Designing an antibody Fv against a ribosome hibernation-promoting factor

The target is a ribosome hibernation-promoting factor of the HPF/YfiA family, or possibly one domain of it, from an unclassified Paraclostridium.

Target sequence: MNIRVIGKNINPTESINAKIESKMEKLQQYLNVDTDVKVTISAEKEKQTVEVTVLPIKGPIIRAEEGQKDLYSAIDGVYDKLYKQLRKYKTRSKNRKIVIKV

Starting Fv, with heavy (HC) and light (LC) chains each numbered sequentially: VH: QVQLVQSGGEVKKPGASVKVSCKASGYTSTFSGVSWVRQAPGQGLEWMGWILPSNGYTNYEQKFQGRVTMTTDTSTGTAYMELRSLTSDDTAVYYCARGRRFPGSSYNSQPFHVWGQGTTVTVSS VL: DIQLTQSPDSLAVSLGERATINCKSSQSLLSELLEINLLAWYQQKPGQPPKLLIYWASTRASGVPDRFSGSGSGTDFTLTISSLQAEDVAVYYCQQLYTSPYTFGGGTKVDIK

Predicted complex (target, then binder):
């Protein structure tokens, strides 16, 4: 998977990027190896938002967004939303492993 | 800094197998994929495949599918590449390579920031 | 599979002069979602492993001198050495990271004229 983190009005620190990458790596089992993942983080006044777009080779575009006062909490929330969507997609398959063909 | 240290050179006969090791030294939060790349004498670079240490998923180049097995031992921080049914065309230097974590980084398709020193495999009768 | 064609195969450049290496991809390497080109450049000296110079077509890796720059998008990419130094004598490879198998170009040998 190719992950890009884009900051809007906030610079992604190494610790923020490490947390995002760690969470996205937990989703790898549900995704094709060449899947693109765009992560946008923004800070607007009192709210920090994380938006994630996943473009699998096969299947619908998957998107989730979470806003919290704390960016790390927003990352956890967006992960939970993505995990729920991807797990639901894999559960519909007769194969317990979702294999997105290259 | 992470360093990748590979096992020593080997001389093999046709039909044999070779297993090359690649150990990460120093502190590693490197959960990026381990890629294997080979280079025949006087030739360019050839990507063979990769493995994700975190879950054991592999992706092999088609020409090696069925002849190559990539594994990891997370307790020692070591990756392995085994190539079977060797021919003289398999004479090459074999490299392991990994992406380094950086802003917006991912694993398995990352550029190769860290390379092992290479392992020379010579296949001769 | 994506083929990468490098040109020229070899290049002789006087010290302090500009060296230009081209890499052409058989298909676009631009990720529209990520807005990046999934192409890297490596330097390899004899008896050494390759060294990463450029990733995402134009981003210099840490510790790479400013004289190295990458440009291009889609299918056409260029590595430029703005003022060739003696230590830049090497073979240079492009690599696509768009889709597996992650193929390399054939290489370009750079020598001092």
């Amino acid at each position: 998977m190719n992950i890009r983190v884009i900051g809007k009005n906030i610079n992604p620190t190494e610790s923020i990027n490490a947390k995002i990458e760690s969470k996205m790596e937990k989703l790898q089992q549900y995704l094709n190896v060449d899947t693109d993942v765009k992560v946008t983080i923004s800070a607007e006044k009192e709210k920090q938002t994380v938006e994630v777009t996943v473009l699998p080779i096969k299947g619908p575009i998957i998107r989730a967004e979470e806003g919290q006062k704390d960016l790390y909490s927003a990352i956890d929330g967006v992960y939970d939303k993505l995990y729920k969507q991807l797990r639901k997609y894999k559960t519909r398959s007769k194969n317990r492993k979702i294999v997105i063909k290259v | 800094q992470v360093q990748l240290v590979q096992s020593g050179g080997e001389v093999k006969k046709p039909g044999a197998s070779v297993k090359v090791s690649c150990k990460a030294s120093g502190y590693t939060s490197t959960f990026s994929g381990v890629s294997w790349v080979r280079q025949a004498p006087g030739q360019g670079l050839e990507w063979m495949g990769w493995i994700l240490p975190s879950n054991g998923y592999t992706n092999y180049e088609q020409k090696f599918q069925g002849r190559v097995t990539m594994t990891t031992d997370t307790s020692t921080g070591t990756a392995y590449m085994e190539l079977r049914s060797l021919t003289s065309d398999d004479t090459a230097v074999y490299y392991c390579a990994r992406g380094r974590r950086f802003p917006g980084s991912s694993y398995n398709s990352q550029p190769f920031h860290v390379w092992g020193q290479g392992t020379t495999v010579t296949v001769s009768s | 599979d994506i083929q990468l064609t490098q040109s020229p195969d070899s290049l002789a450049v006087s010290l302090g002069e500009r060296a230009t290496i081209n890499c052409k991809s058989s298909q676009s390497l631009l990720s529209e979602l990520l807005e990046i080109n999934l192409l890297a450049w490596y330097q390899q000296k004899p008896g050494q492993p390759p060294k990463l110079l450029i990733y995402w077509a134009s981003t210099r890796a840490s510790g790479v001198p400013d004289r190295f720059s990458g440009s291009g998008s889609g299918t056409d990419f260029t590595l430029t050495i703005s003022s060739l130094q003696a230590e830049d004598v090497a073979v240079y490879y492009c690599q696509q990271l768009y889709t597996s198998p992650y193929t390399f170009g054939g290489g370009t040998k750079v020598d001092i004229k």

All structures and effects described here come from a structure prediction model, and real binding may differ.

1. LC L33G is computed to be strongly unfavorable relative to the starting Fv, which remains the template (the best design so far). In CDR-L1, the leucine lies against target strand residues D36, K38, T53 and L55. With glycine there, the complex can no longer be modelled with confidence. The leucine probably anchors the loop by covering L55 and the nonpolar parts of its neighbors.

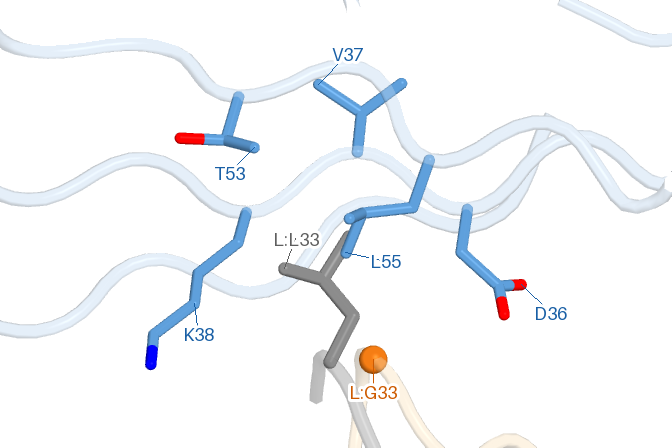
LC L33G beside target D36, V37, K38, T53 and L55, with the old side chain gray, the new one orange and target residues blue, as in all close-ups. Throughout, dashed lines are the polar contacts of just the one model drawn; the discussion ignores those that don't recur across predictions.

2. HC P111R is expected to enhance affinity and becomes the template. The CDR-H3 proline has no consistent contact with the target, and arginine only grazes target M1. Elsewhere in the loop, HC P103 comes to rest against target E14. So small a direct contact hardly explains the gain; removing proline's backbone constraint may let the loop settle differently.

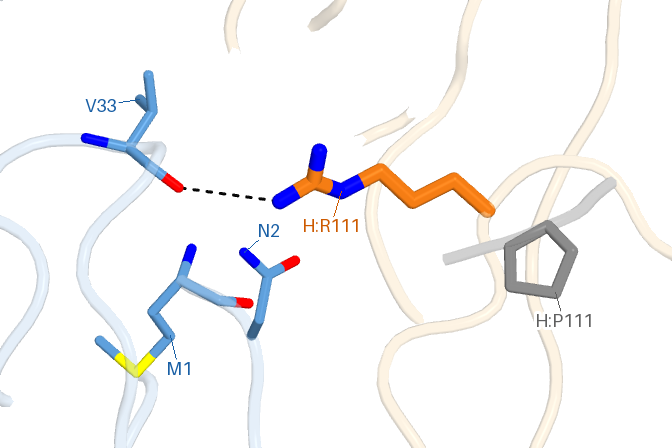
HC P111R near target M1, N2 and V33, with the old binder overlaid on the new pose.

3. HC R111P/LC L38D is computed to be unfavorable, and the template is kept. Restoring proline removes the light contact with target M1, while aspartate in CDR-L1 gives up leucine's packing on target N2. The binder shifts: HC F31 gains contacts, but HC R101 loses a salt bridge to target E25 and HC P103 leaves target E14. Because this design also undoes the previous gain, the cost of aspartate alone is unknown.

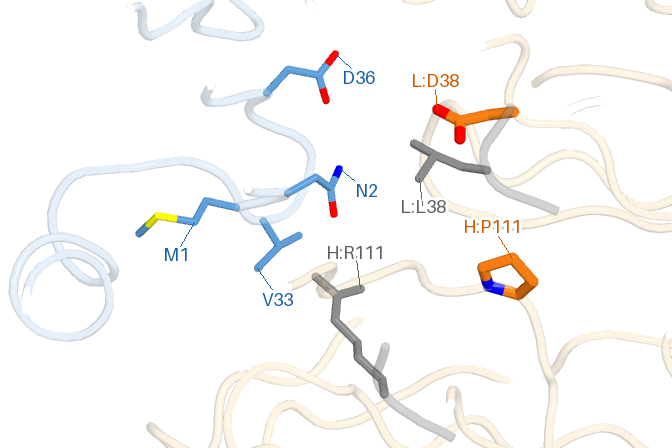
LC L38D and HC R111P with target M1, N2, V33 and D36.

4. With HC G33Y/Y57T, affinity is expected to rise, and both substitutions enter the template. In CDR-H1, where glycine made no lasting contact, tyrosine packs against E25 and Q28 of the target helix and hydrogen bonds to Q28. In CDR-H2, threonine gives up the old tyrosine's contacts with target V33, I98 and V99 and only brushes Q28 and Q29. The binder repositions, and the LC L97 backbone gains a hydrogen bond to target N2. The new ring is a plausible source of the gain, although this design cannot separate the two changes.

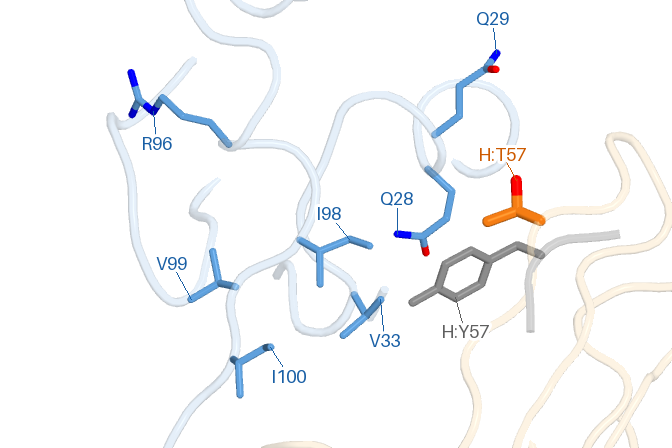
HC Y57T with target Q28, Q29, V33, R96, I98, V99 and I100.

5. LC I36D is expected to reduce affinity and is not retained. The CDR-L1 isoleucine packs against target R4. An aspartate might seem a natural partner for arginine, but it forms no stable contact. The design apparently trades useful nonpolar packing for a charge that finds no partner.

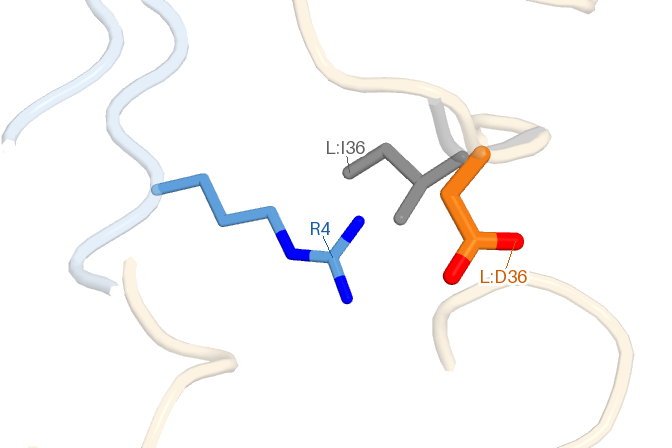
LC I36D next to target R4.

6. For LC L38K, the computed effect is about neutral, so the template keeps leucine. Packing on target N2 gives way to a salt bridge with target D36. As the binder shifts, HC F31 reaches target E25, but HC W50, L52 and N59 lose contacts with target Q28, E25 and V33, respectively. These losses may cancel the benefit of the ion pair.

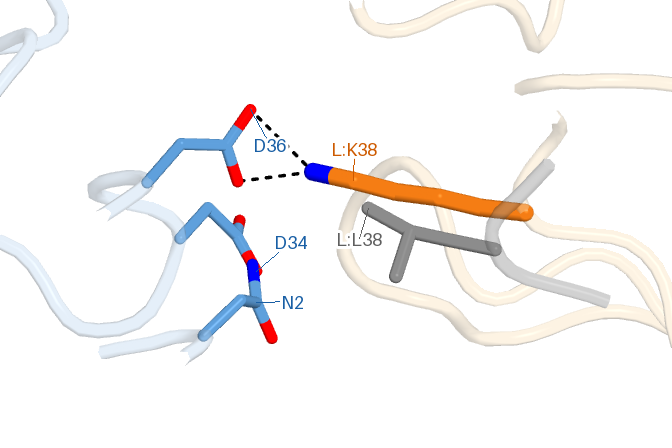
LC L38K with target N2, D34 and D36.

7. HC P103Y/LC S100H leaves expected affinity essentially unchanged, and the template stands. Neither proline nor tyrosine at HC 103 holds a contact in this pose. In CDR-L3, histidine preserves serine's backbone and side-chain hydrogen bonds to target D34 and adds packing on V33 and D34. HC R111 gains a hydrogen bond to the target M1 backbone, while LC Y102 loses one to target D34.

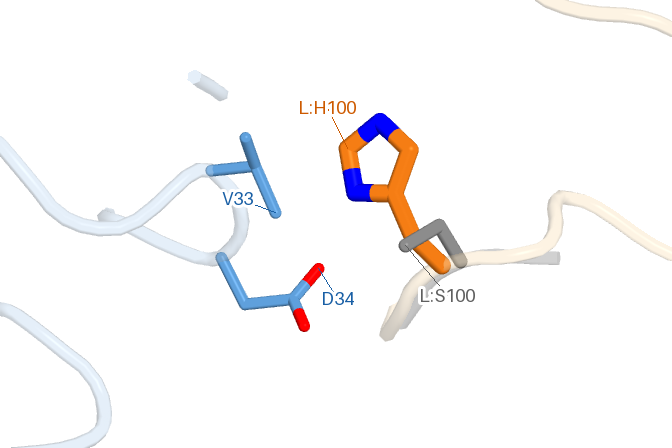
LC S100H with target V33 and D34.

8. LC S100H alone is computed to be favorable and becomes the template. Histidine again maintains the hydrogen bonds to target D34 and lies against V33, although the LC Y102 bond to D34 is lost. A ring that can both donate a hydrogen bond and cover a valine seems well suited to this target loop. The comparison suggests that HC P103Y offset this benefit in design 7, for reasons the contacts do not reveal.

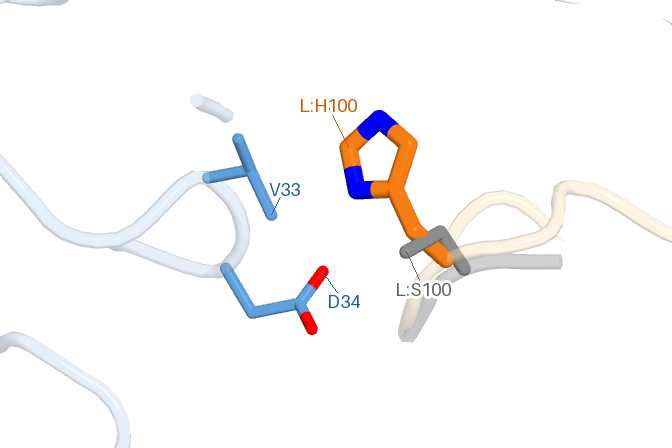
LC S100H beside target V33 and D34.

9. LC T99I makes no appreciable difference to predicted affinity and is set aside. This CDR-L3 threonine hydrogen bonds to target D34, whereas isoleucine packs against D34 and I57. The added nonpolar contact appears to be worth about as much as the lost bond.

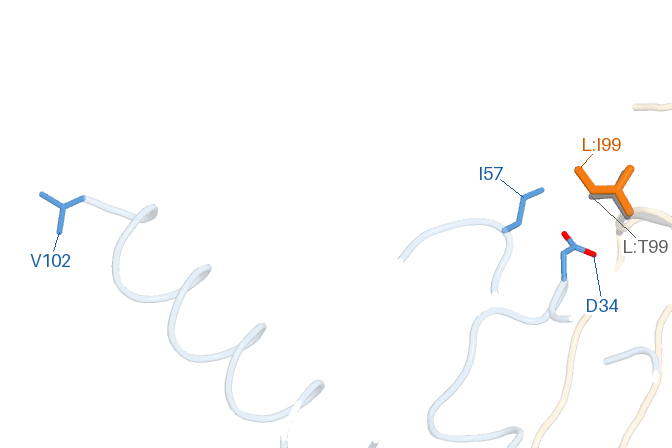
LC T99I with target D34, I57 and V102.

10. HC N108K/LC T99R is expected to enhance affinity, and the pair is carried forward as the template. Arginine packs on target D34 and I57, much as isoleucine did; its charge may suit the acidic surroundings, though no salt bridge is modelled. In CDR-H3, lysine gives up asparagine's hydrogen bonds to target E21 and E25 and sits near the like-charged target R4, while LC L34 loses its packing on R4. However, HC P103 now meets target T13, and HC S105 packs on target G7 and pairs with its backbone. The gain may come from this new fit of the loop, but neither substitution can be credited alone.

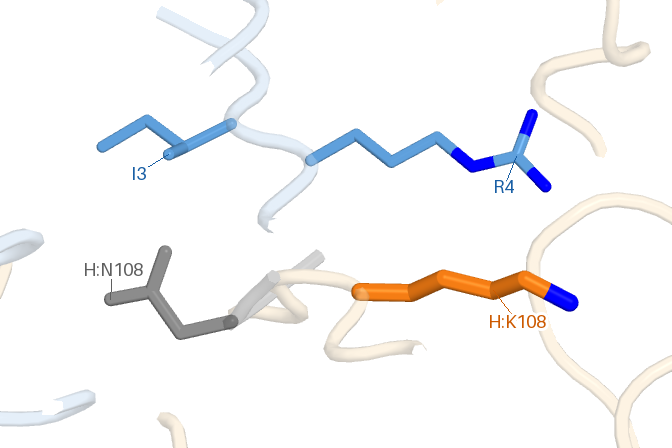
HC N108K near target I3 and R4, with the old binder overlaid on the new pose.

11. HC Y33D is computed to be highly unfavorable, so tyrosine stays. Aspartate retains none of the ring's contacts with target E25 and Q28. The binder moves, and HC S32, W50 and L52 also lose contacts with those helix residues, despite new ones made by CDR-H3. Loss of the ring, perhaps compounded by repulsion from E25, is the likely cause.

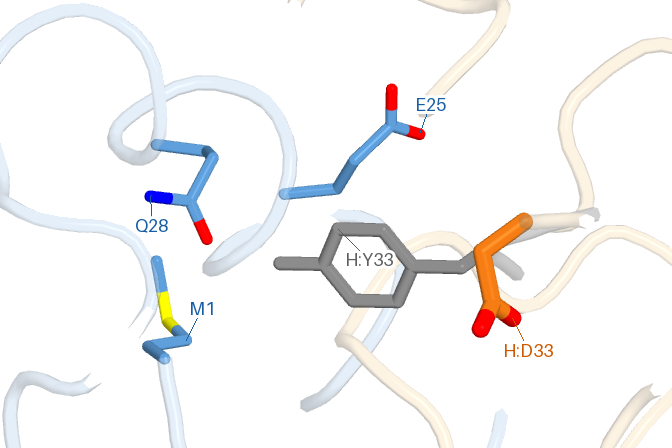
HC Y33D with target M1, E25 and Q28.

12. A large drop in affinity is expected for LC L34F, which is discarded. The CDR-L1 leucine packs on target N2, D36 and K38, and its backbone hydrogen bonds to R4. Phenylalanine keeps all of this and extends the packing to I3, R4 and V37. Yet HC S32 and Y33 lose contact with target E25, and HC W50 with Q28. The larger ring may fit the strands only at the expense of the HC grip on the helix.

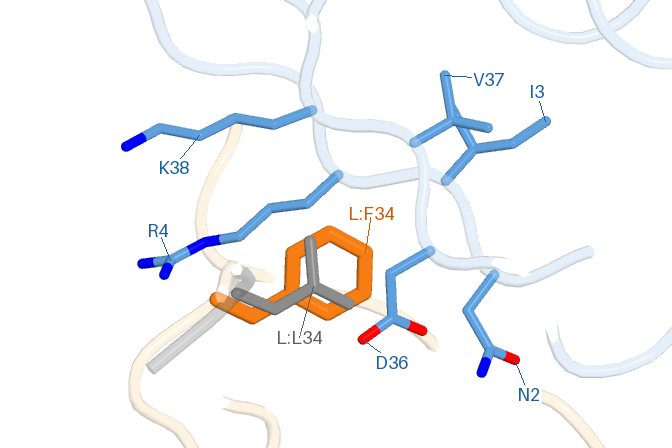
LC L34F against target N2, I3, R4, D36, V37 and K38.

13. LC W56K/Y102V is computed to be very unfavorable, leaving the template in place. The CDR-L2 tryptophan covers target I3 and R4, and the CDR-L3 tyrosine lightly touches M1 and N2. Neither replacement holds a contact. The binder shifts, with CDR-H3 making new backbone bonds to target I3 and V5, while HC S32 and Y33 let go of target E25. Exchanging a broad ring for a positive charge near R4 is the likelier culprit, but it is not tested separately.

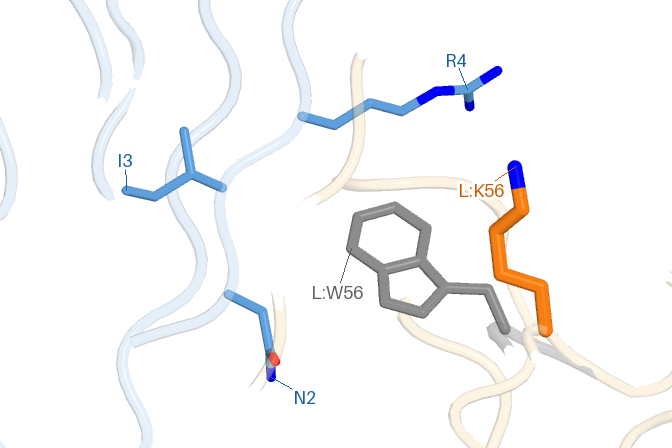
LC W56K with target N2, I3 and R4.

14. LC L34H/R99Y is expected to reduce affinity sharply, and neither change is kept. Histidine packs on target R4, D36 and K38 but loses leucine's contact with N2 and the backbone bond to R4. Tyrosine touches target D34 and I57 as arginine did. In the shifted pose, HC S32 and Y33 lose their interactions with target E25 and the bond to Q28. The resemblance to design 12 suggests that rings fit poorly at LC 34, though LC R99Y may contribute.

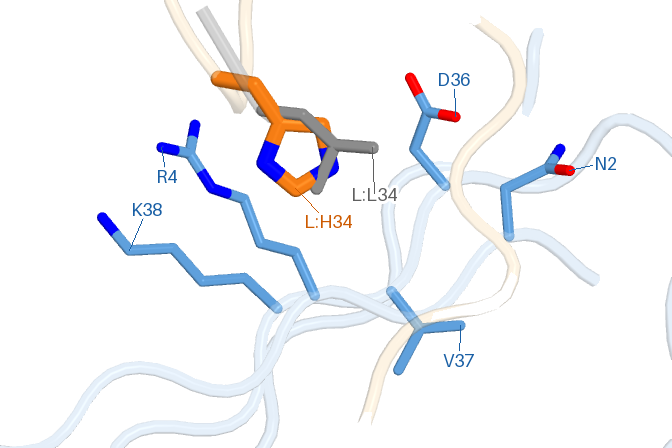
LC L34H with target N2, R4, D36, V37 and K38.

15. HC L52I is computed to be unfavorable, and the template is unchanged. In CDR-H2, leucine rests on target E25, whereas isoleucine contacts Q28 instead. HC S32 loses its hydrogen bond to target E25, and HC F102 and P103 lose contacts with target N17 and T13. Moving the side-chain branch closer to the backbone seems enough to disturb the fit along the helix.

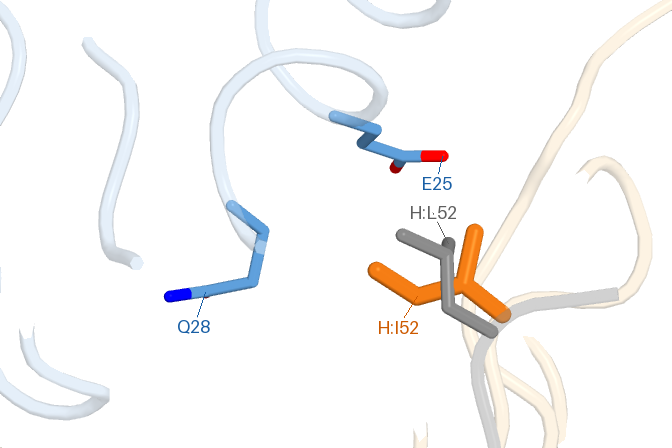
HC L52I with target E25 and Q28.

16. Predicted affinity holds about level with LC E35M, which is not adopted. The CDR-L1 glutamate only skims target R4, and methionine makes no persistent contact. This side chain probably contributes little to the interface.

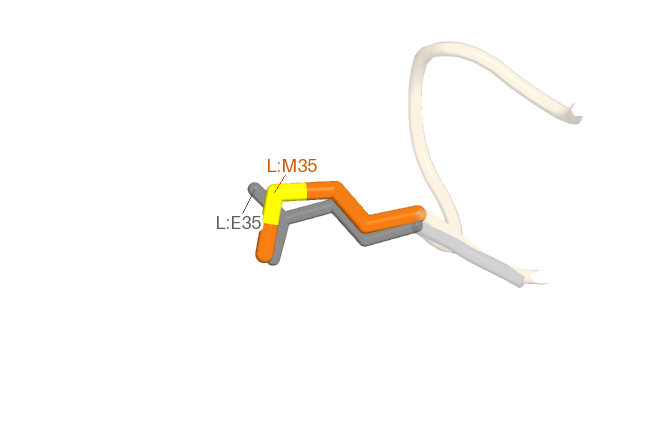
LC E35M, with no target residue close enough to be drawn.

17. HC R101F/K108W is expected to reduce affinity greatly, so the template remains. In CDR-H3, phenylalanine packs on target E14, N17, A18 and E21 but sacrifices arginine's salt bridge to E21. Tryptophan removes the charge clash with target R4 and packs on I3, V5, N17 and E21. Meanwhile, HC S32, W50 and N59 lose contacts with target E25, Q28 and V33. The added packing apparently cannot repay these losses, though each substitution's share is unclear.

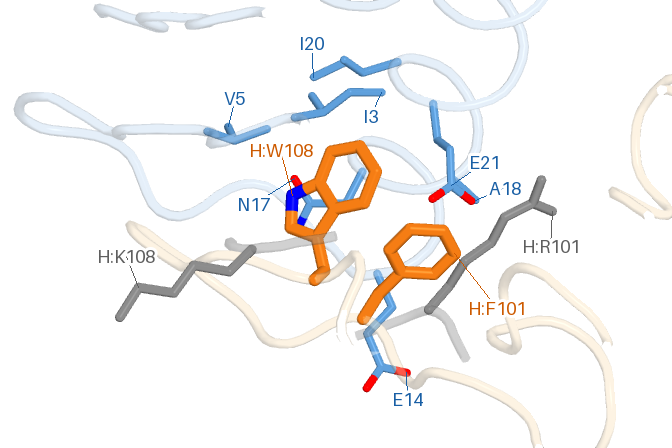
HC R101F and K108W with target I3, V5, E14, N17, A18, I20 and E21.

18. HC N59W/S109Y is computed to be unfavorable and is not retained. In CDR-H2, tryptophan packs on target V33 just as asparagine does. In CDR-H3, serine packs on target I3 and bonds to its backbone through both main chain and hydroxyl; tyrosine abandons this for packing on target E21. HC P103 and G104 also lose contacts with target T13 and N17, although LC L34 and I36 gain packing on target R4. The broken strand pairing is the likelier cause of the decline.

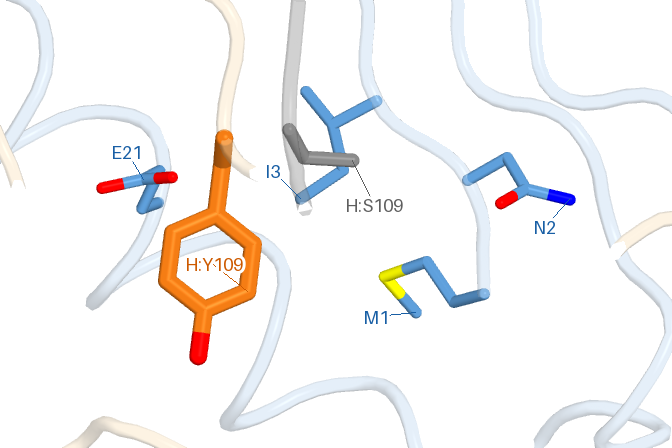
HC S109Y with target M1, N2, I3 and E21.

The best design overall is design 10, which carries HC G33Y/Y57T/N108K/P111R and LC T99R/S100H. Its interface is modelled with confidence, and it is expected to bind much more strongly than the starting Fv.

Final sequence: VH: QVQLVQSGGEVKKPGASVKVSCKASGYTSTFSYVSWVRQAPGQGLEWMGWILPSNGTTNYEQKFQGRVTMTTDTSTGTAYMELRSLTSDDTAVYYCARGRRFPGSSYKSQRFHVWGQGTTVTVSS VL: DIQLTQSPDSLAVSLGERATINCKSSQSLLSELLEINLLAWYQQKPGQPPKLLIYWASTRASGVPDRFSGSGSGTDFTLTISSLQAEDVAVYYCQQLYRHPYTFGGGTKVDIK

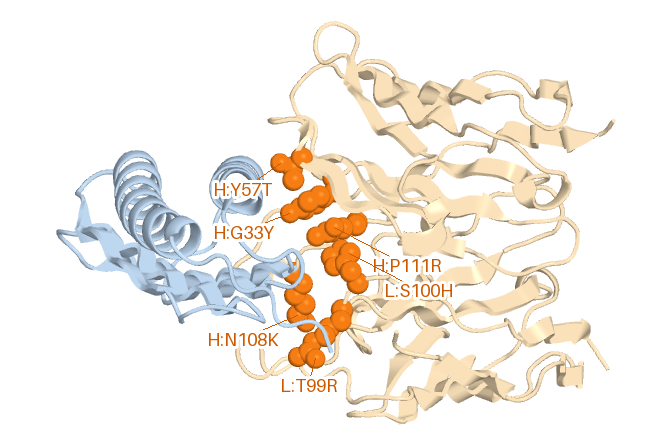
The final complex, with the target pale blue, the binder pale orange and side chains that differ from the start as orange spheres.

The predictions favor a binder that holds the target's helix and strands at the same time. On the helix, they favor tyrosine at HC 33 and leucine at HC 52 against target E25 and Q28, supported by HC S32 and W50, with HC R101 pairing with target E21. CDR-H3 follows the target's first strand, making backbone bonds from HC S105, Y107 and S109 to target G7, V5 and I3; a small hydroxyl side chain appears to suit HC 109. Arginine is preferred to proline at HC 111.

On the strands, the predictions favor leucines at LC 33 and 34 around target D36 and K38, and nonpolar side chains at LC 36 and probably LC 56 near target R4. At the target's V33–D34 loop, histidine at LC 100 combines packing with hydrogen bonding. LC 35, 38 and 99 tolerate some variation.

The changes to avoid are removing the LC 33 side chain, placing aspartate at HC 33 or LC 36, branching HC 52 closer to the backbone, and adding bulky rings at LC 34 or, probably, within CDR-H3. Extra contacts at one position are repeatedly computed to be a poor trade when the HC loses its hold on target E25 and Q28.